Antibody variants against a bacterial Smr/MutS family protein

An arginine on a surface loop was the most distinctive residue of this site on a bacterial Smr/MutS family protein, forming salt bridges with both chains of the starting antibody Fv. All structures and binding effects described here were computed, not measured.

Target sequence: MSADETSEPEREPAEPIELEITDVIDLHSFRPNEVASVVRSYLDAAREAGLRRVRIIHGRGAGVQRLTVRTLLARDPRVRDYGDAPPDAGGWGATWAELD

Starting design: VH: QVQLVQSGAEVKKPGASVKVSCKGSGFTLLLPFAHWVRQAPGQRLEWIGEIDTYRLDTKYNQKFKGRVTLTVDISASTAYMELSSLRSEDTAVYYCARNWIGFEEFIQIWGQGTLVTVSS VL: DVVMTQSPLSLPVTPGEPASISCRSSQSLVDSDGNTYLNWYLQKPGQSPQLLIYGASNRASGVPDRFSGSGSGTDFTLKISRVEAEDVGVYYCMQYLHDPNTFGQGTKVEIK

Binder residues carry H: for the heavy chain or L: for the light chain and are numbered sequentially along each; target residues have no prefix. The arginine, R31, was held by H:E50 and L:D99. The light chain covered the surrounding stretch from H28 to P32 and reached A62 through Q65. CDR-H1 and CDR-H2 lay along the helix bearing S37, V38 and S41, while CDR-H3 spanned T22, V24, I25 and F30. Each step applied several swaps to the working design, meaning the best variant up to that point.

Step 1. H:L30->I/H:L31->I changed adjacent CDR-H1 leucines, the first resting against A45 and the second lacking a steady partner. Predicted binding was essentially unchanged, and the starting design was kept. H:I30 still met A45 and hydrogen-bonded through its backbone to S41, which H:I31 grazed. Elsewhere, L:Y37 gained a bond to Q65, but H:G102 and H:F103 lost their contacts with T22, so the changes may have offset each other.

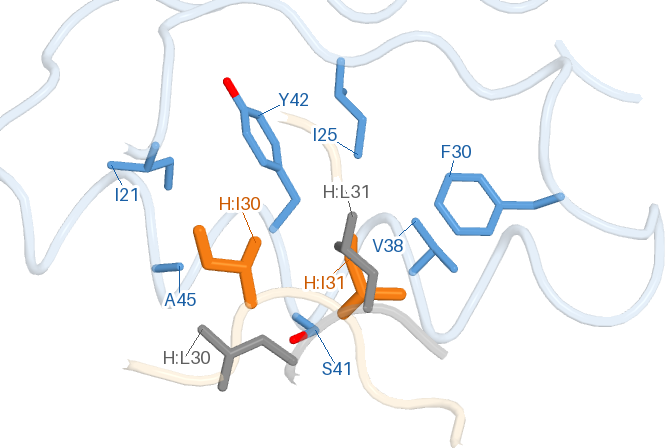
H:L30->I/H:L31->I near S41 and A45, with old side chains in gray, new ones in orange and target residues in blue. Throughout, dashed lines are the polar contacts of just the one model drawn; the description keeps to bonds found in a majority of the models.

Step 2. L:D31->S/L:N101->L replaced a CDR-L1 aspartate that brushed P32 and a CDR-L3 asparagine hydrogen-bonded to R31. The variant was a better predicted binder and became the working design. L:S31 still only brushed P32, while L:L101 lay against R31. New hydrogen bonds joined the L:Y96 backbone to R31 and L:D33 to Q65. Leucine may suit the aliphatic stem of an arginine whose charge is already paired, though neither swap was tested alone.

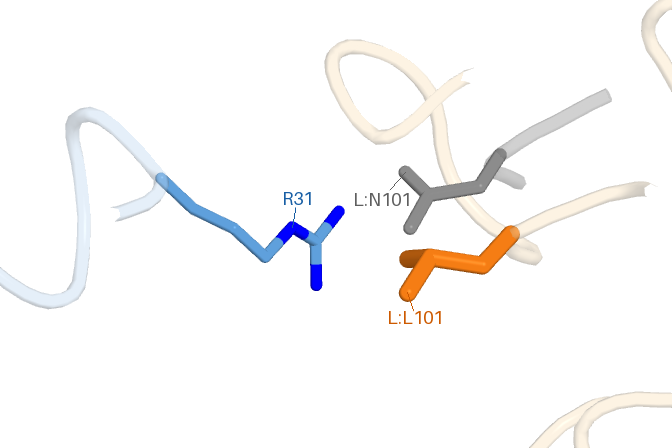
L:N101->L beside the target's R31.

Step 3. H:L30->D/L:S32->W altered the first CDR of each chain, where the leucine's backbone bonded to S41 and the serine lightly met A62 and V64. A large predicted loss followed, and the swaps were dropped. The complex could not be modelled reliably. An acid near the target's D44 and E48, or a bulky indole beside the A62 loop, could have been responsible.

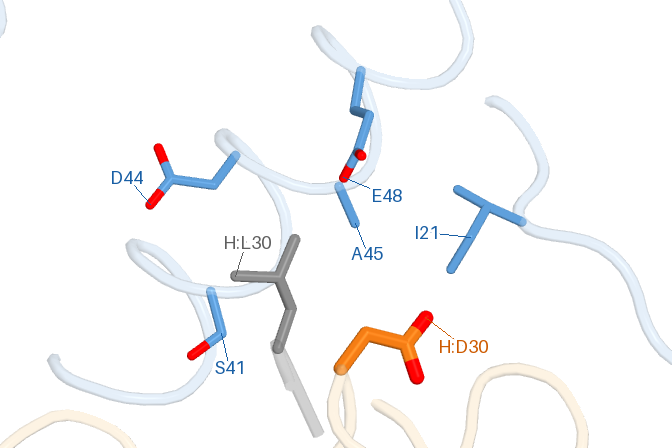
H:L30->D, overlaid on the earlier pose, near S41, D44, A45 and E48.

Step 4. H:F103->Y/H:I107->A involved two CDR-H3 residues that both leaned on L19. There was no clear predicted gain or loss, so the working design stood. Both replacements still reached L19, and H:P32 added a contact with S37. This edge of the site apparently tolerated an extra hydroxyl together with a shorter side chain.

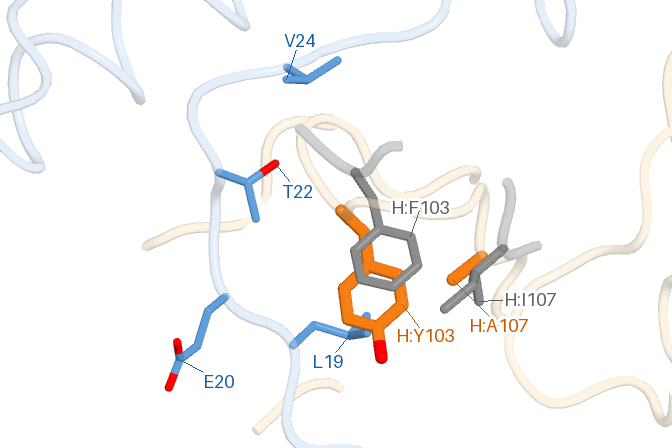
H:F103->Y/H:I107->A with the target's L19, E20, T22 and V24.

Step 5. H:E50->R/L:Y37->H exchanged the CDR-H2 glutamate that paired with R31, close to E34, and a CDR-L1 tyrosine that touched P32 and bonded to Q65. This was a far poorer predicted binder and was set aside. No dependable binding geometry emerged. Putting a positive charge opposite R31 was a plausible cause, although the shorter histidine may also have given up the tyrosine's contacts.

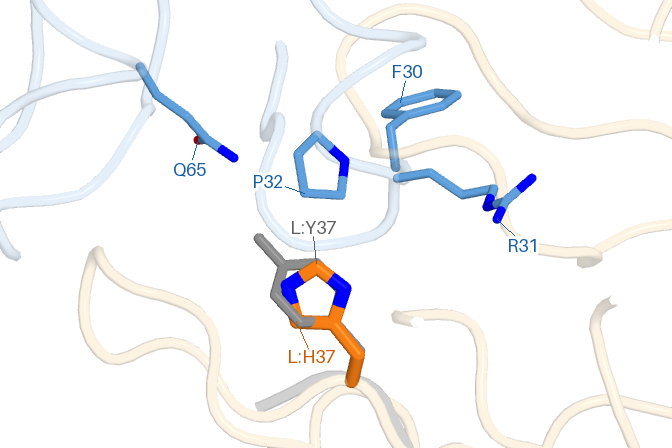
L:Y37->H placed on the earlier pose among R31, P32 and Q65.

Step 6. H:W100->L/H:F106->A reduced two CDR-H3 aromatics, which had rested on L19 and S29 respectively. The pair gave a predicted gain and was carried forward. H:L100 only skimmed L19 and F30, as H:A106 did S29, and H:V2 lost L19. However, H:F103 now reached E20, H:E104 reached I57 and L:Y54 packed against D26. Less bulk may have let neighboring residues settle closer to the target.

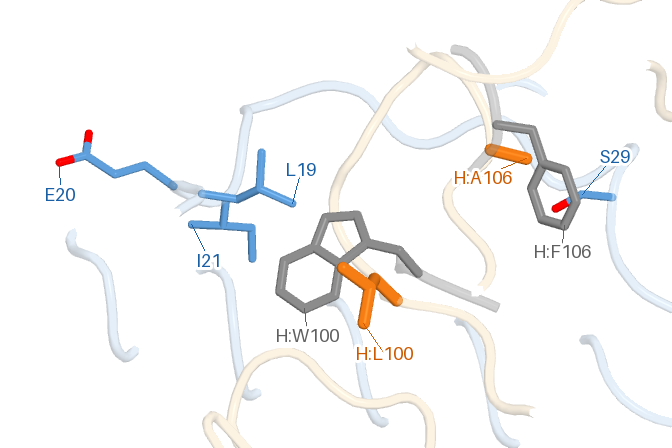
H:W100->L/H:F106->A alongside L19, E20, I21 and S29.

Step 7. H:N99->P/L:Y37->F changed a CDR-H3 asparagine lying against F30 and the tyrosine that met P32 and Q65. The predicted loss was large, and neither swap was kept. With no trustworthy structure, the cause remained uncertain. Proline could have distorted the base of CDR-H3, and phenylalanine lacks the hydroxyl for a side-chain bond to Q65.

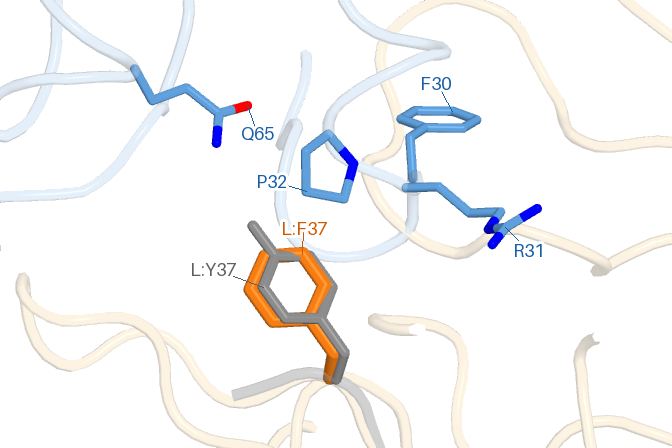
L:Y37->F superimposed on the earlier pose, with F30, P32 and Q65.

Step 8. H:P32->A/H:F33->Y fell where CDR-H1 met the helix, the proline against S41 and the phenylalanine across E34, S37 and V38. The result, a much poorer predicted binder, was discarded. Its position on the target was unresolved. Alanine may have loosened a loop that proline held in shape, or the added hydroxyl may have fitted badly against the helix.

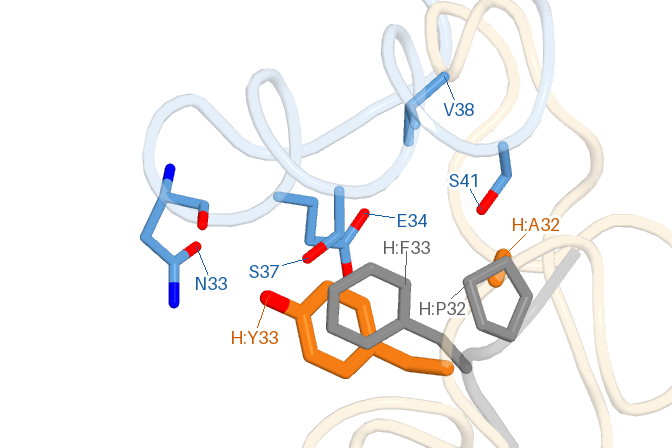
H:P32->A/H:F33->Y on the earlier pose, facing E34, S37, V38 and S41.

Step 9. L:L97->D/L:D99->G replaced the CDR-L3 leucine covering P32 and the aspartate salt-bridged to R31. The working design stayed in place after a steep predicted loss. The variant had no reliable placement, but chemistry suggested two costs: a charge now faced a nonpolar proline ring, and R31 was deprived of an acidic partner.

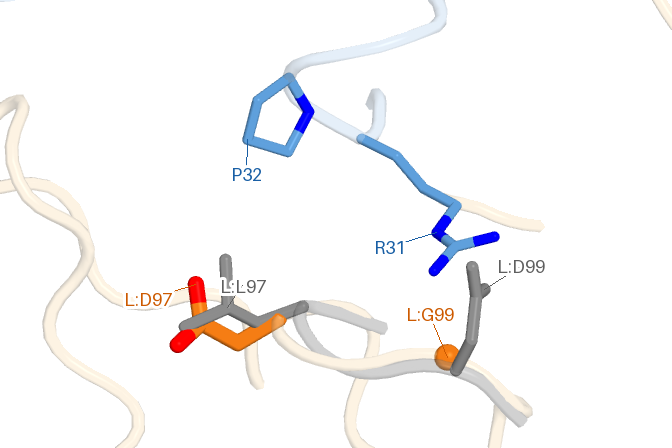
L:L97->D/L:D99->G laid over the earlier pose beside R31 and P32.

Step 10. H:L29->T/H:F103->W/L:G34->N/L:Y96->D spanned four loops. H:L29 grazed L19 and I21, and L:G34 grazed G61. H:F103 ran along L19 to T22, while L:Y96 covered S29 to R31 and hydrogen-bonded to R31 and the H28 backbone. The combination was a far poorer predicted binder and went no further. No convincing complex was obtained. Removing the central tyrosine ring was a likely contributor, but the other swaps could not be excluded.

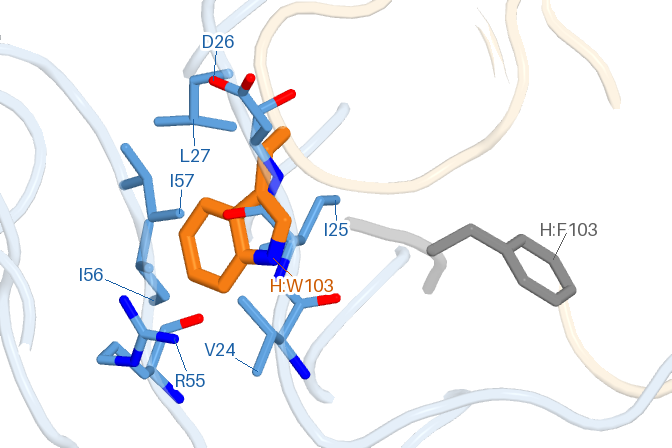
H:F103->W overlaid on the earlier pose near V24, I25, D26 and I57.

Step 11. H:D52->T/H:N99->S altered the CDR-H2 aspartate bonded to S37 and the asparagine beside F30. Together they produced a large predicted loss and were not retained. The model was too uncertain to show new contacts. Although both replacements were polar, threonine may have missed the bond to S37, and serine may have been too small to support F30.

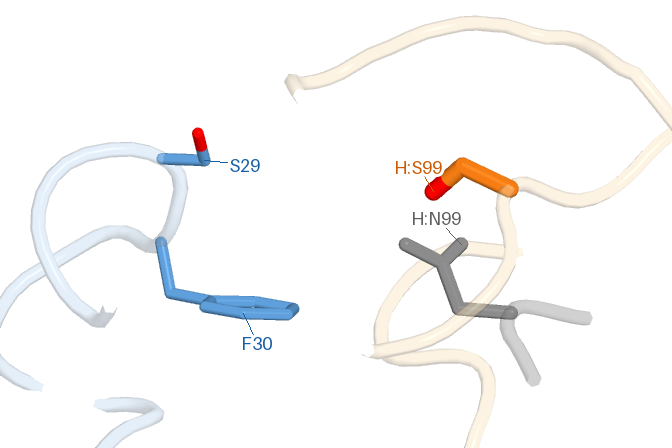
H:N99->S next to the target's S29 and F30.

Step 12. H:P32->I/H:I107->G exchanged the proline on S41 and the CDR-H3 isoleucine on L19. This variant was a much poorer predicted binder, leaving the working design as it was. Neither new residue held a steady contact. The bond from H:H35 to E34 also disappeared, as did the contacts of H:F103 with E20 and H:E104 with I57. Such scattered losses suggested altered loop shapes, which can follow from removing a proline or adding a glycine.

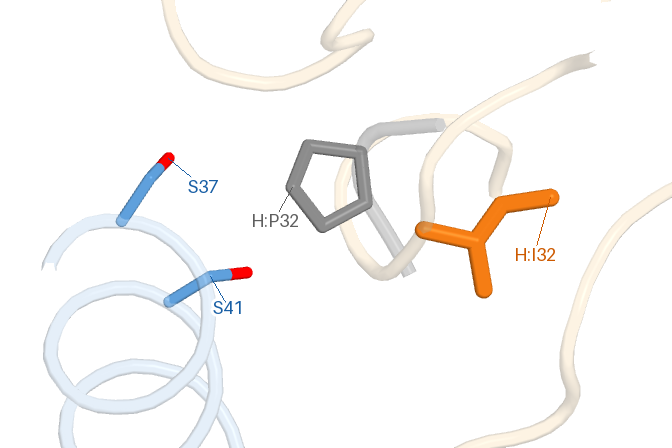
H:P32->I opposite the helix residues S37 and S41.

Step 13. H:Y54->K/H:I101->V/H:F103->S/L:Y96->S replaced three aromatics and an isoleucine. H:Y54 had no steady partner at this stage, H:I101 sat against S41, Y42 and A45, H:F103 lined L19 to T22, and L:Y96 engaged H28 to R31. A severe predicted loss ruled the set out. The antibody could not be placed with confidence, perhaps because so much packing surface had been removed from CDR-H3 and CDR-L3 at once.

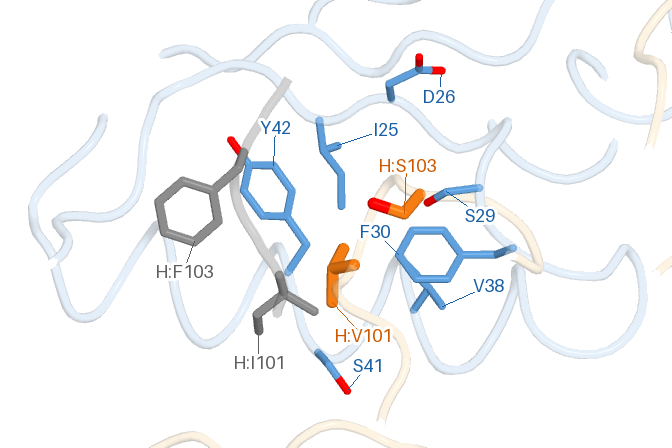
H:I101->V/H:F103->S set on the earlier pose among I25, F30, S41 and Y42.

Step 14. H:E50->Y/L:L101->Q changed two partners of R31, the glutamate that paired with its charge and the leucine that lay against it. The outcome was a far poorer predicted binder, which was not adopted. No reliable structure showed the new contacts. As in step 5, losing the acid at H:50 was a reasonable suspect, here compounded by a bulky ring and a polar replacement for leucine.

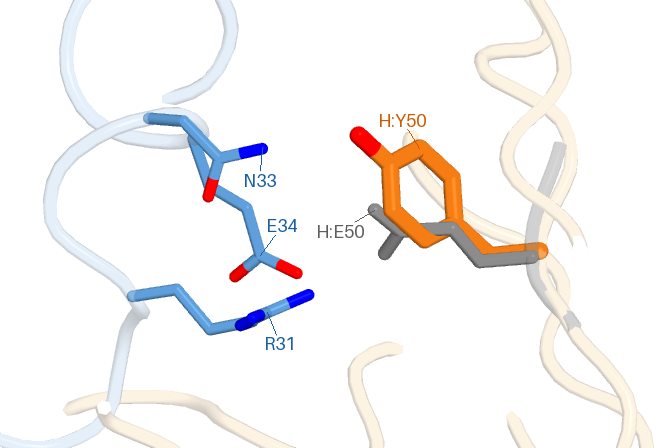
H:E50->Y superimposed on the earlier pose near R31, N33 and E34.

Step 15. H:L29->I/L:Y54->F/L:D99->L/L:L101->Y involved the leucine grazing L19 and I21, a framework tyrosine, and the CDR-L3 aspartate and leucine on R31. The tyrosine had hydrogen-bonded to D26 and lain across D26, H28 and S29. The swaps brought a large predicted loss and were dropped. The binding mode was unclear, but the new side chains could make neither the bond to D26 nor the light chain's salt bridge to R31, and either might have mattered.

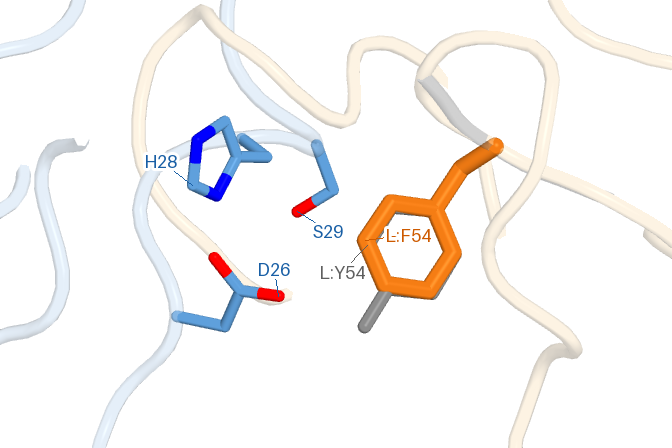
L:Y54->F on the earlier pose, with D26, H28 and S29.

Step 16. H:R55->L/L:Y54->V put aliphatic residues in place of a CDR-H2 arginine that just reached S37 and the tyrosine on D26, H28 and S29. The variant proved a much poorer predicted binder and was set aside. It yielded no credible pose. Because the arginine had made so little contact, loss of the tyrosine's ring and hydroxyl seemed the likelier cause.

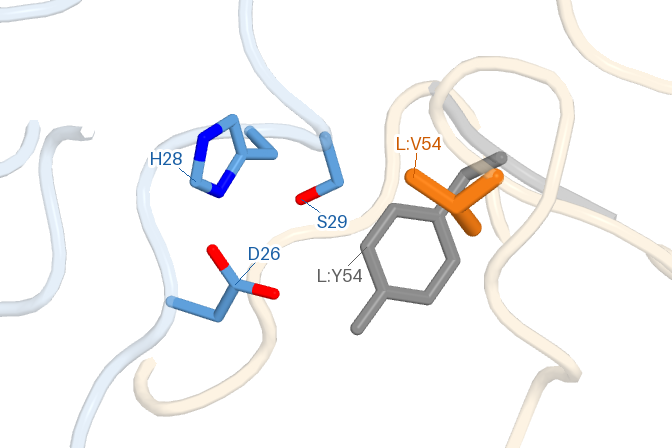
L:Y54->V laid over the earlier pose beside D26, H28 and S29.

Step 17. H:L29->F/H:E104->P/L:S31->T/L:N58->L changed one well-engaged residue, H:E104 on V24 and I57, and three marginal ones. H:L29 brushed L19 and I21, L:S31 brushed P32, and L:N58 in CDR-L2 brushed H28. This was a better predicted binder and became the working design. H:F29 packed against I21 and A45, L:L58 settled on H28, H:P104 kept V24, and L:T31 had no steady partner. CDR-L1 gained bonds to the backbone of A62 and G63, while the heavy chain's N-terminus let go of A14, P16 and I17 and regained L19. Fuller nonpolar packing and a stiffer CDR-H3 may both have helped, but no single swap could be credited.

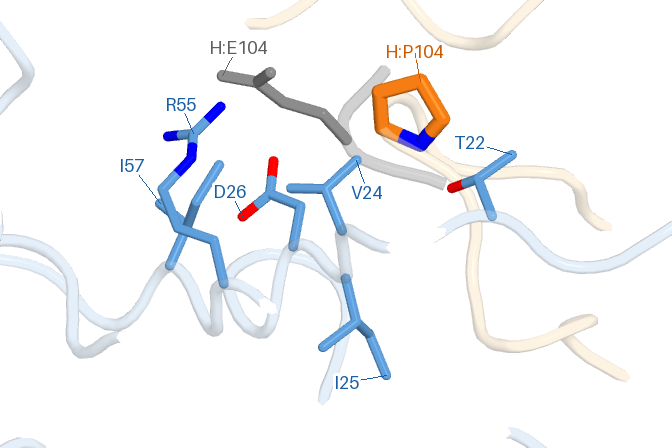
H:E104->P near the target's V24, R55 and I57.

Step 18. H:R55->K/L:Y54->I exchanged the arginine, now near the like-charged R40, and the tyrosine on D26, H28 and S29. A predicted loss resulted, and the working design was retained. H:K55 grazed S37, and L:I54 held only H28. H:T28 gained bonds to the backbone of L19 and I21, and H:F29 reached S41, but bonds from H:H35 to E34 and from L:D33 to G63 and V64 were lost. The missing bond to D26 was a likely factor, consistent with all three replacements of this tyrosine.

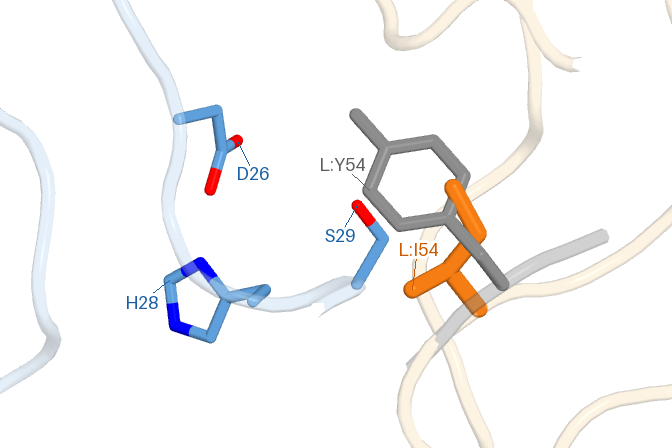
L:Y54->I facing D26, H28 and S29.

The best design overall came from step 17 and was a far better predicted binder than the start, with a confidently modelled interface. It combined the swaps of steps 2, 6 and 17: H:L29->F/H:W100->L/H:E104->P/H:F106->A on the heavy chain and L:D31->T/L:N58->L/L:N101->L on the light chain, with L:31 passing through serine.

Final design: VH: QVQLVQSGAEVKKPGASVKVSCKGSGFTFLLPFAHWVRQAPGQRLEWIGEIDTYRLDTKYNQKFKGRVTLTVDISASTAYMELSSLRSEDTAVYYCARNLIGFPEAIQIWGQGTLVTVSS VL: DVVMTQSPLSLPVTPGEPASISCRSSQSLVTSDGNTYLNWYLQKPGQSPQLLIYGASLRASGVPDRFSGSGSGTDFTLKISRVEAEDVGVYYCMQYLHDPLTFGQGTKVEIK

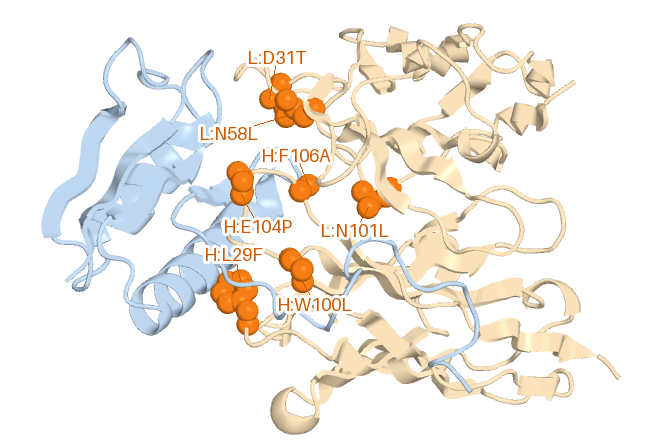
The whole final complex, with the target in pale blue, the binder in pale orange and side chains that differ from the start as orange spheres.

The predictions favored a binder that surrounded R31 with acids at H:50 and L:99, a leucine at L:101 and a tyrosine at L:96, while L:L97 and L:Y37 covered P32. Nearby, they favored a tyrosine at L:54 to bond with D26, with L:N35 on H28 and L:D33 on the backbone from G63 to Q65. The helix was held by proline at H:32, phenylalanine at H:33 and aspartate at H:52. In CDR-H3, H:N99 and the nonpolar H:I101 supported F30, the H:G102 backbone bonded to T22, and an aromatic ring at H:103 lined L19 to T22.

Around that core, predicted gains came with nonpolar residues at H:29 and L:58, smaller side chains at H:100 and H:106, and proline at H:104. Since swaps always came in groups, each preference remained an inference. On that evidence, the changes to avoid were removing or reversing the acids around R31, replacing the tyrosines at L:37, L:54 and L:96, and disturbing the proline and phenylalanine that held CDR-H1 against the helix.